Engineer: A lone tryptophan, with prolines and arginines nearby, marks this site on a bacterial type-4 uracil-DNA glycosylase. The binder is a helical minibinder of 65 residues.

Target: MSPIAAQAARCTACVLAETRTNVVFGSGSARSGIVFIGEAPGANEDAQGLPFVGRSGQLLDRLLAETGIARGDVYICNVVKCRPPGNRDPRPEEAVTCAPFLRAQLETLKPRVLCALGLHATRWLLPGKEPMAKLRGRVLEYRAIPTIATYHPAAILRSPGLKANALADLKRARALAEDVAAHEAGGGRH

Starting design: QDYEDDYEFMMIMYNLLEDGDFPAAFEIVKKMLKKPDLSEEEQEERMRAFIKAFRAWMKIRKALQ

Predicted starting complex, target first:
Amino acid sequence: MSPIAAQAARCTACVLAETRTNVVFGSGSARSGIVFIGEAPGANEDAQGLPFVGRSGQLLDRLLAETGIARGDVYICNVVKCRPPGNRDPRPEEAVTCAPFLRAQLETLKPRVLCALGLHATRWLLPGKEPMAKLRGRVLEYRAIPTIATYHPAAILRSPGLKANALADLKRARALAEDVAAHEAGGGRH
Amino acid sequence: QDYEDDYEFMMIMYNLLEDGDFPAAFEIVKKMLKKPDLSEEEQEERMRAFIKAFRAWMKIRKALQ
Repeated sequence: MSPIAAQAARCTACVLAETRTNVVFGSGSARSGIVFIGEAPGANEDAQGLPFVGRSGQLLDRLLAETGIARGDVYICNVVKCRPPGNRDPRPEEAVTCAPFLRAQLETLKPRVLCALGLHATRWLLPGKEPMAKLRGRVLEYRAIPTIATYHPAAILRSPGLKANALADLKRARALAEDVAAHEAGGGRH
Repeated sequence: QDYEDDYEFMMIMYNLLEDGDFPAAFEIVKKMLKKPDLSEEEQEERMRAFIKAFRAWMKIRKALQ
């Protein structure tokens, strides 16, 4: 991970490098087998060089705690590693240009489960037009990796009624990671 | 909107690039550039931007191997 993180820190491949303060590569570990994927760094993330440390990040911490997931046991990152100016959504070409870093993270971490936070991250993994309400909570698949989509914490801040569904989605992600780990430990016995 | 459609096409293109189907990936780019409200100059400028992004993607991908 260090060589990949160092390359990302030096990256100037797209225009976001011109306005970022810090590259936000990712943080945590894959001890649980769970990798969380959000959209892009916000202002607090850009200033600190860490993902999910603003208000959305604090809500994510509470959701993890309420579902028995230690933040240090999961890896957290975003589709793009640099803050878009004004917190705009990443442009499609920016996401494609940055994609090799996320792909290399996933190849290195070998997650048991992916958890996509919000529609933008979900569509990076699974192109389509379905709304989040139809995608969340289902066991989806990205290149043979079980994938749970759920609401981005920012959406929950705007609409607190979404919290119960997000908690259910995180519990599903934890249960899946445990099931995959148990299957691996059993040596594939059927 | 147009941004959502472009994102969908770009992610389909990305998957095709990762699978090595370069002809199919470039057909997706051509569909993105044929939007009815773009002038010829805007279409050409977007094509150059996408080619630069694709080349940058290739260089990063190869460097990480």

How do they meet?

Analyst: Binder helix 1 lies across the target's P92, V96, P127 and that tryptophan, W124, while helix 3 covers T97, P100 and F101. However believable they look, all these structures and binding effects are computed, with nothing measured. Each design is compared with the best so far, the reference.

Engineer: What does Y14M do in helix 1?

Analyst: It ranks higher and becomes the reference. Tyrosine rests against the target's A99, whereas methionine reaches V96 as well, although binder Y7 loses touch with target A95. A flexible, nonpolar chain probably fits these small hydrophobic residues better than a rigid ring.

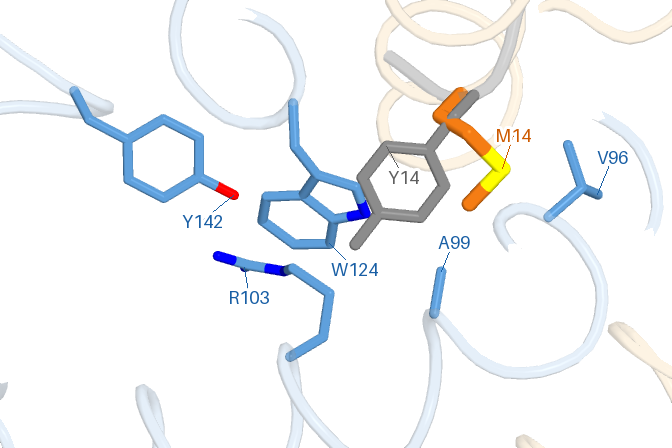
Y14M beside target V96, A99 and W124, with the old side chain gray, the new one orange and target residues blue. These views use one predicted model apiece and draw its polar contacts as dashes; a bond that most other predictions lack is treated as absent in the text.

Engineer: And E18T, a turn further along?

Analyst: The modelled interface deteriorates, so E18 stays. Glutamate lies against the target's R103 and forms a salt bridge with it. Threonine keeps the contact but has no charge to offer, which suggests that the pairing matters.

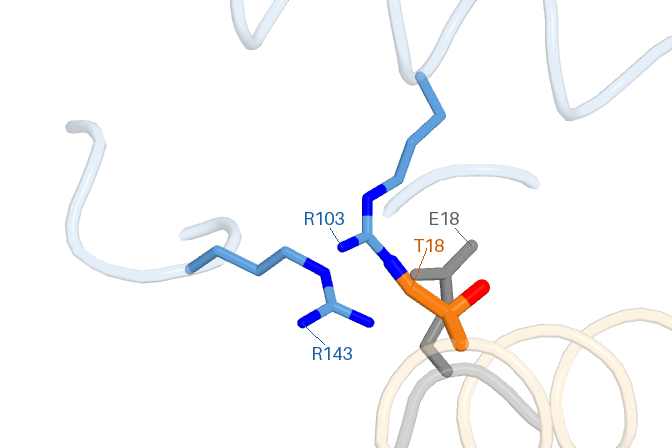
E18T with target R103 and R143.

Engineer: How about D6N+R61K, in helices 1 and 3?

Analyst: This design ranks higher, and both substitutions carry forward. Position 6 sits on the target's P92 before and after, position 61 likewise on P100, and binder I60 gains contact with target A13. One substitution removes a negative charge and the other keeps a positive one, but the contacts explain little, and neither can be credited alone.

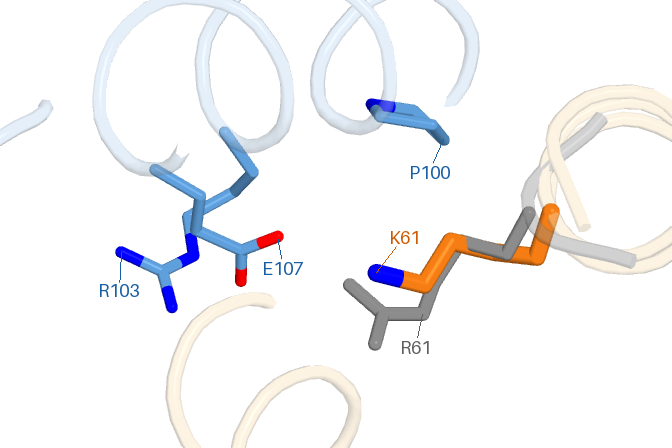
R61K with target P100, R103 and E107.

Engineer: What comes of E4D+I12L in helix 1?

Analyst: The ranking hardly moves, and the reference stands. E4 only grazes the target's R123, and the shorter aspartate finds no lasting partner. Leucine covers target P127 as isoleucine does. Binder M11 picks up target P92, while N6 and E8 let go of P92 and P127 respectively.

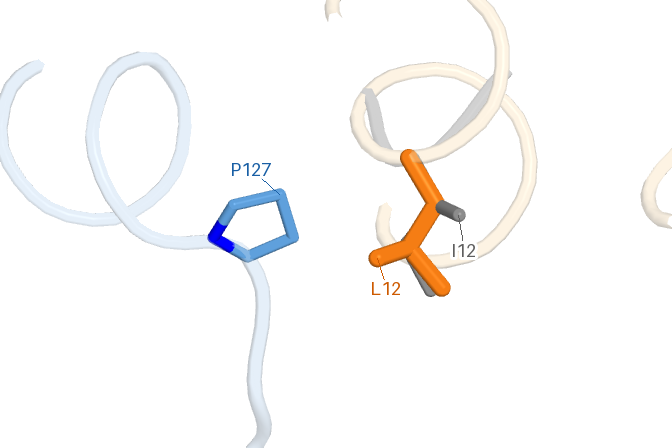
I12L with target P127.

Engineer: What about E18V?

Analyst: It ranks far lower and is dropped. Valine cannot replace the salt bridge to the target's R103, and its branched shape is less suited to a helix. The binder cannot be placed reliably on the target, so no contacts show why valine fares worse than threonine.

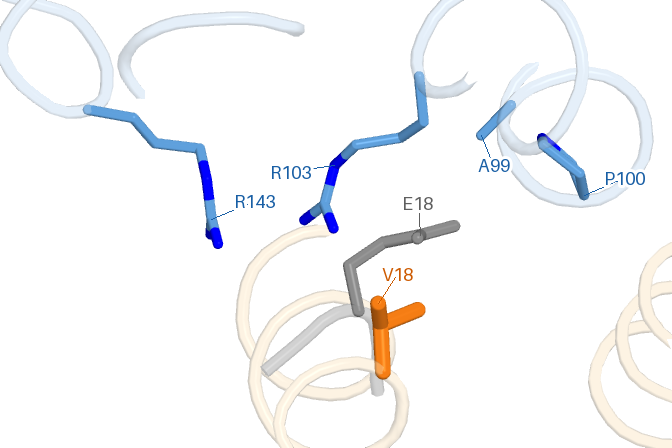
E18V with target A99, P100, R103 and R143.

Engineer: And F9L, also in helix 1?

Analyst: That ranks lower, so F9 stays. Neither side chain holds a consistent contact with the target. Binder N6 leaves target P92, but that also happens in E4D+I12L at no evident cost. The ring might support the binder's own fold, though the contacts leave the result unexplained.

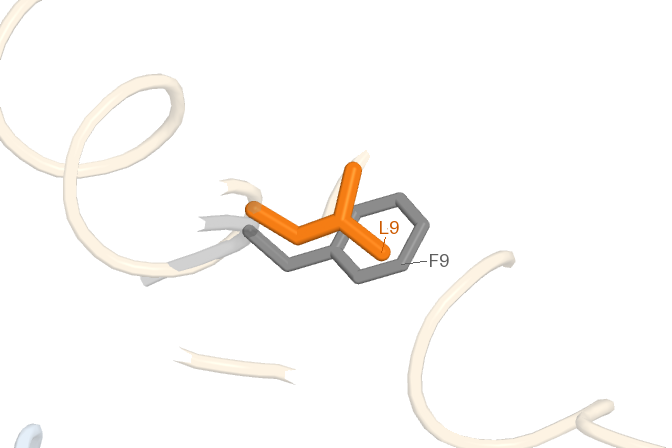
F9L, with no target residue near enough to draw.

Engineer: How does E4Q+M10F+M11H fare, all on that helix?

Analyst: The modelled interface improves, making this the reference. M10 touches the target's P92, E93 and V96, while F10 sits among P92, A95, V96 and W124, a nonpolar patch suited to an aromatic ring. M11 lies on target A95, W124 and P127. H11 instead meets L125, L126, P127 and Y142, and hydrogen-bonds to the L125 backbone. Q4 gives up the faint contact with target R123.

Elsewhere, binder Y7 gains target A95 and a hydrogen bond to the R91 backbone, and binder M32 reaches P92. In exchange, binder Y3 loses target P90 and P92, and D5 loses its salt bridge to target K129. The new rings plausibly drive the gain, but no design isolates either.

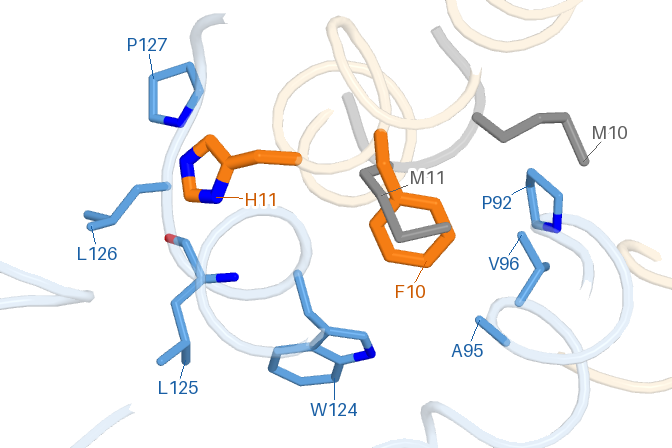
M10F and M11H with target P92, A95, V96, W124, L125 and P127.

Engineer: Over in helix 3, what does A53G do?

Analyst: The modelled interface deteriorates sharply, and A53 is kept. Its methyl group nestles against the target's E93 and V96, whereas glycine only brushes T97. Binder Y7 loses its hold on target R91, P92 and A95, although H11 gains a hydrogen bond to the target's R123 backbone. Glycine probably costs both close packing and helix stability.

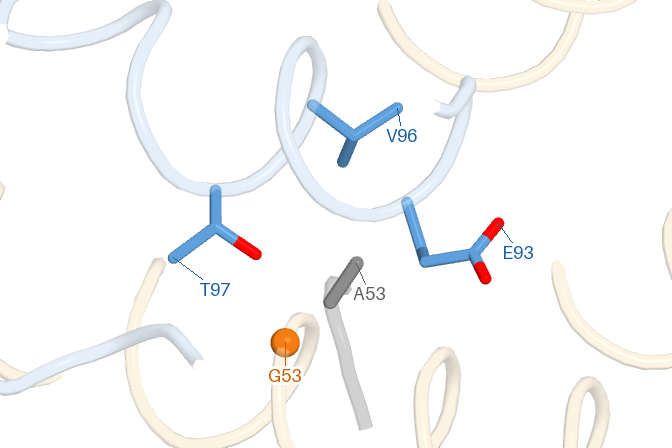
A53G with target E93, V96 and T97.

Engineer: And Y3W+A49V, in helices 1 and 3?

Analyst: The pair ranks far lower, and neither is adopted. Position 3 still meets the target's H120, and position 49 still meets E93. However, binder Y7 loses its bond to target R91, and both Y7 and M32 come off P92. Added bulk may unseat the binder, but either substitution could be responsible.

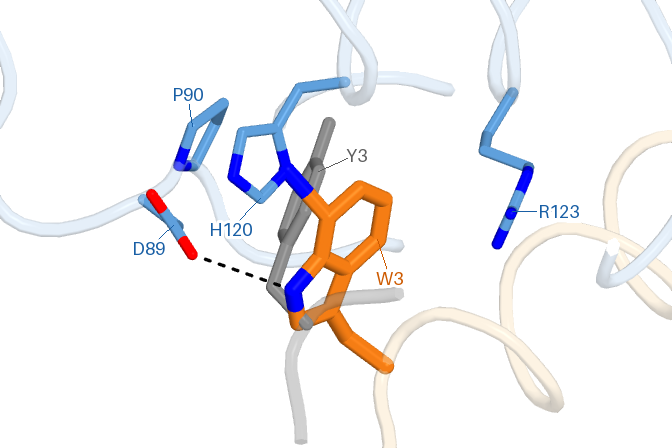
Y3W with target D89, P90, H120 and R123.

Engineer: What happens with F10V+E18R+L64Y, across the same helices?

Analyst: It ranks far lower than the reference, which stands. Valine keeps the neighbors of F10 with less surface to cover them. R18 trades the salt bridge to target R103 for a position near the similarly positive R143. L64 fits among the target's I4, Q7, P100 and F101, while tyrosine retains only I4. The whole binder also shifts. Repulsion and poorer packing are both plausible causes, and their shares cannot be separated.

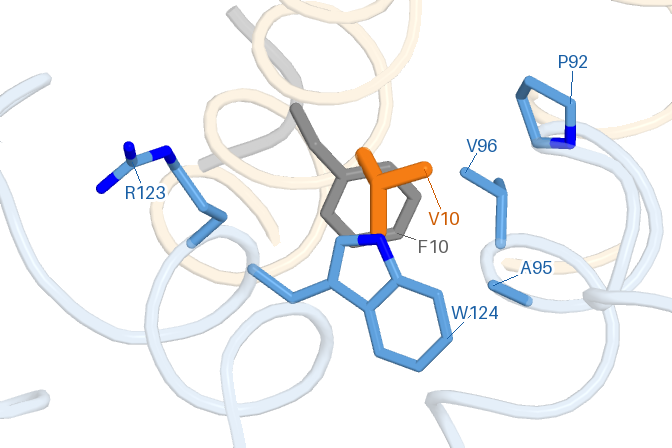
F10V with target P92, A95, V96 and W124.

Engineer: How about Y3R+M13L in helix 1, together with A53G?

Analyst: The modelled interface deteriorates, so nothing carries forward. Where Y3 simply leans on the target's H120, arginine adds a hydrogen bond to it and salt bridges to target E39 and D89. Binder Q4 gains hydrogen bonds to target R123 and G128, and L13 keeps methionine's contact with V96. G53 again loses E93 and V96, merely skimming target A13 and T97. The drop is smaller than with A53G alone, so the new polar contacts may compensate in part.

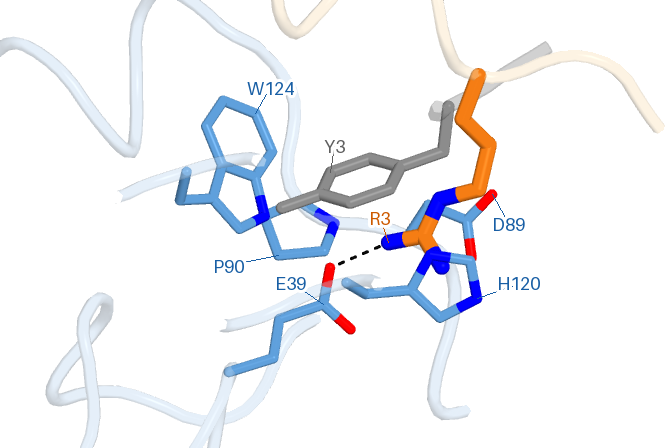
Y3R with target E39, D89 and H120.

Engineer: And M13L by itself?

Analyst: It ranks about level, and M13 stays. Leucine touches the target's V96 more lightly than methionine, and binder F10 loses P92. This position seems to tolerate either nonpolar chain.

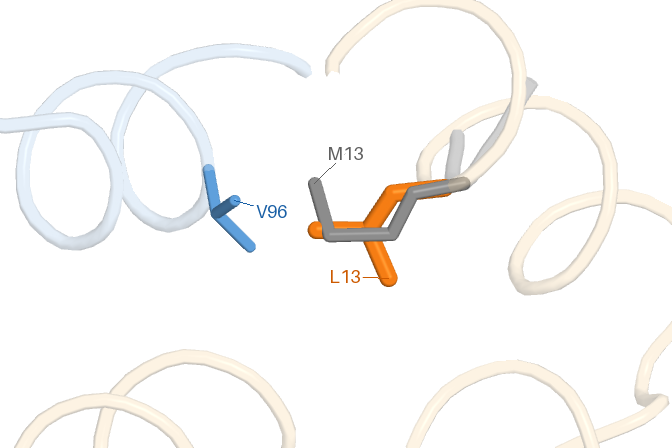
M13L with target V96.

Engineer: What about F10R+H11P+E18G, along helix 1?

Analyst: The modelled interface deteriorates greatly, and the reference is unchanged. R10 forms a salt bridge with the target's E39 and keeps W124, but abandons P92, A95 and V96. P11 stays near target L125 without histidine's hydrogen bond. G18 meets target R103 through a backbone hydrogen bond in place of the salt bridge. Proline and glycine also tend to destabilize helices, so each substitution could contribute.

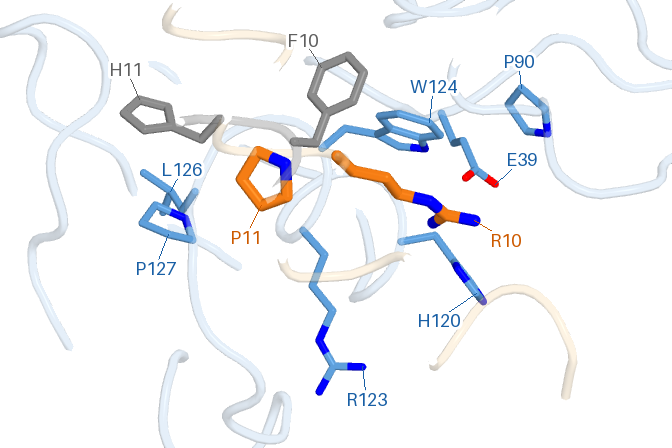
F10R and H11P with target E39, R123, W124, L126 and P127.

Engineer: And Y3L+F10V+H11L, on the same helix?

Analyst: This one ranks far lower and is set aside. Position 3 moves from the target's H120 to D89, and V10 again keeps the neighbors of the larger ring. L11 cannot hydrogen-bond to target L125 through its side chain, and only skims the surface that histidine fits closely. Hydrophobicity alone seems insufficient here, although no single substitution can be blamed.

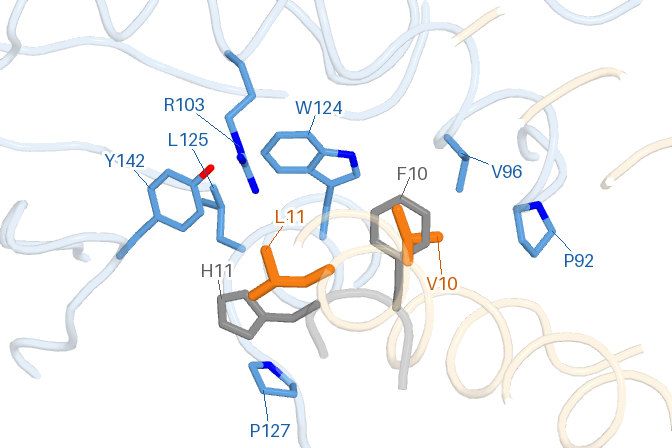
F10V and H11L with target P92, V96, W124, L125, P127 and Y142.

Engineer: How does Y3R+F9L compare?

Analyst: The ranking is essentially unchanged, so the reference holds. R3 again adds salt bridges to the target's E39 and D89 and a hydrogen bond to H120, while position 9 still has no stable partner. Binder Q4 bonds to target R123 and G128, but Y7 loses R91, P92 and A95. Gains may balance losses, including any cost of F9L. It also shows that losing those Y7 contacts need not lower a design's rank.

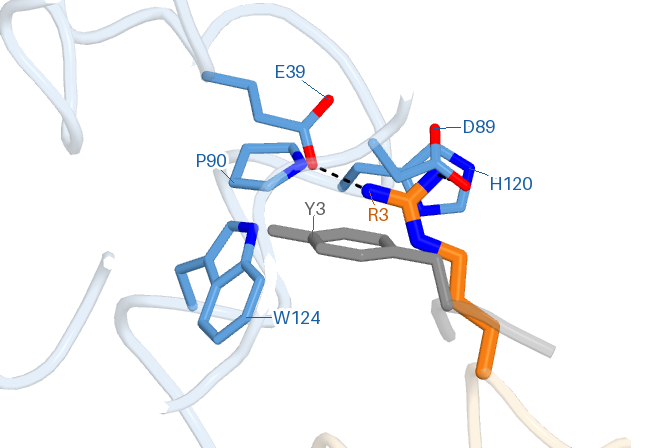
Y3R with target E39, D89, P90 and H120.

Engineer: Which design is best overall?

Analyst: The one carrying E4Q+D6N+M10F+M11H+Y14M+R61K. It ranks far higher than the start, and its interface is predicted with confidence.

Final design: QDYQDNYEFFHIMMNLLEDGDFPAAFEIVKKMLKKPDLSEEEQEERMRAFIKAFRAWMKIKKALQ

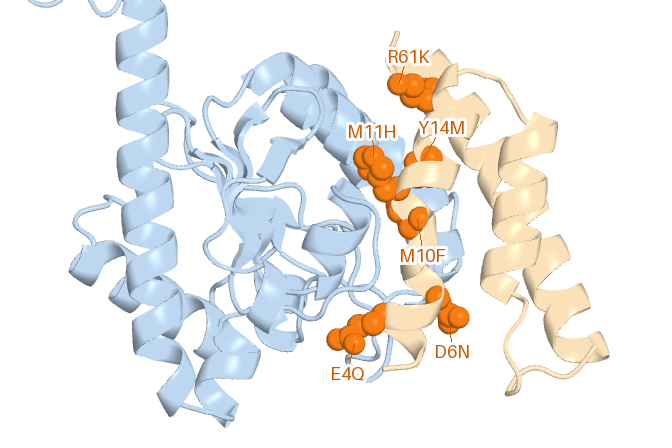
The final complex, with the target pale blue, the binder pale orange and side chains that differ from the start as orange spheres.

Engineer: So what does this target want from a binder?

Analyst: The predictions favor a nonpolar center over the target's P92, A95, V96 and W124. In the binder, that means aromatic Y7 and F10 and flexible M14, with M13, F50, F54 and W57 also gathered around V96. Binder A53 supplies a snug methyl group, and I60 and L64 cover the target's P100 and F101.

At the edges, they favor matched polar groups: an acid at binder position 18 for target R103, histidine at 11 for the L125 backbone, and binder R46 opposite target E93. Single substitutions support M14, E18, A53 and, away from the interface, F9. The case for F10, H11 and L64 rests on combined substitutions.

The predictions argue against glycine at 53 and against removing the acid at 18. Less certainly, they disfavor shrinking or charging position 10, proline or leucine at 11, tyrosine at 64, and enlarging positions 3 and 49 together.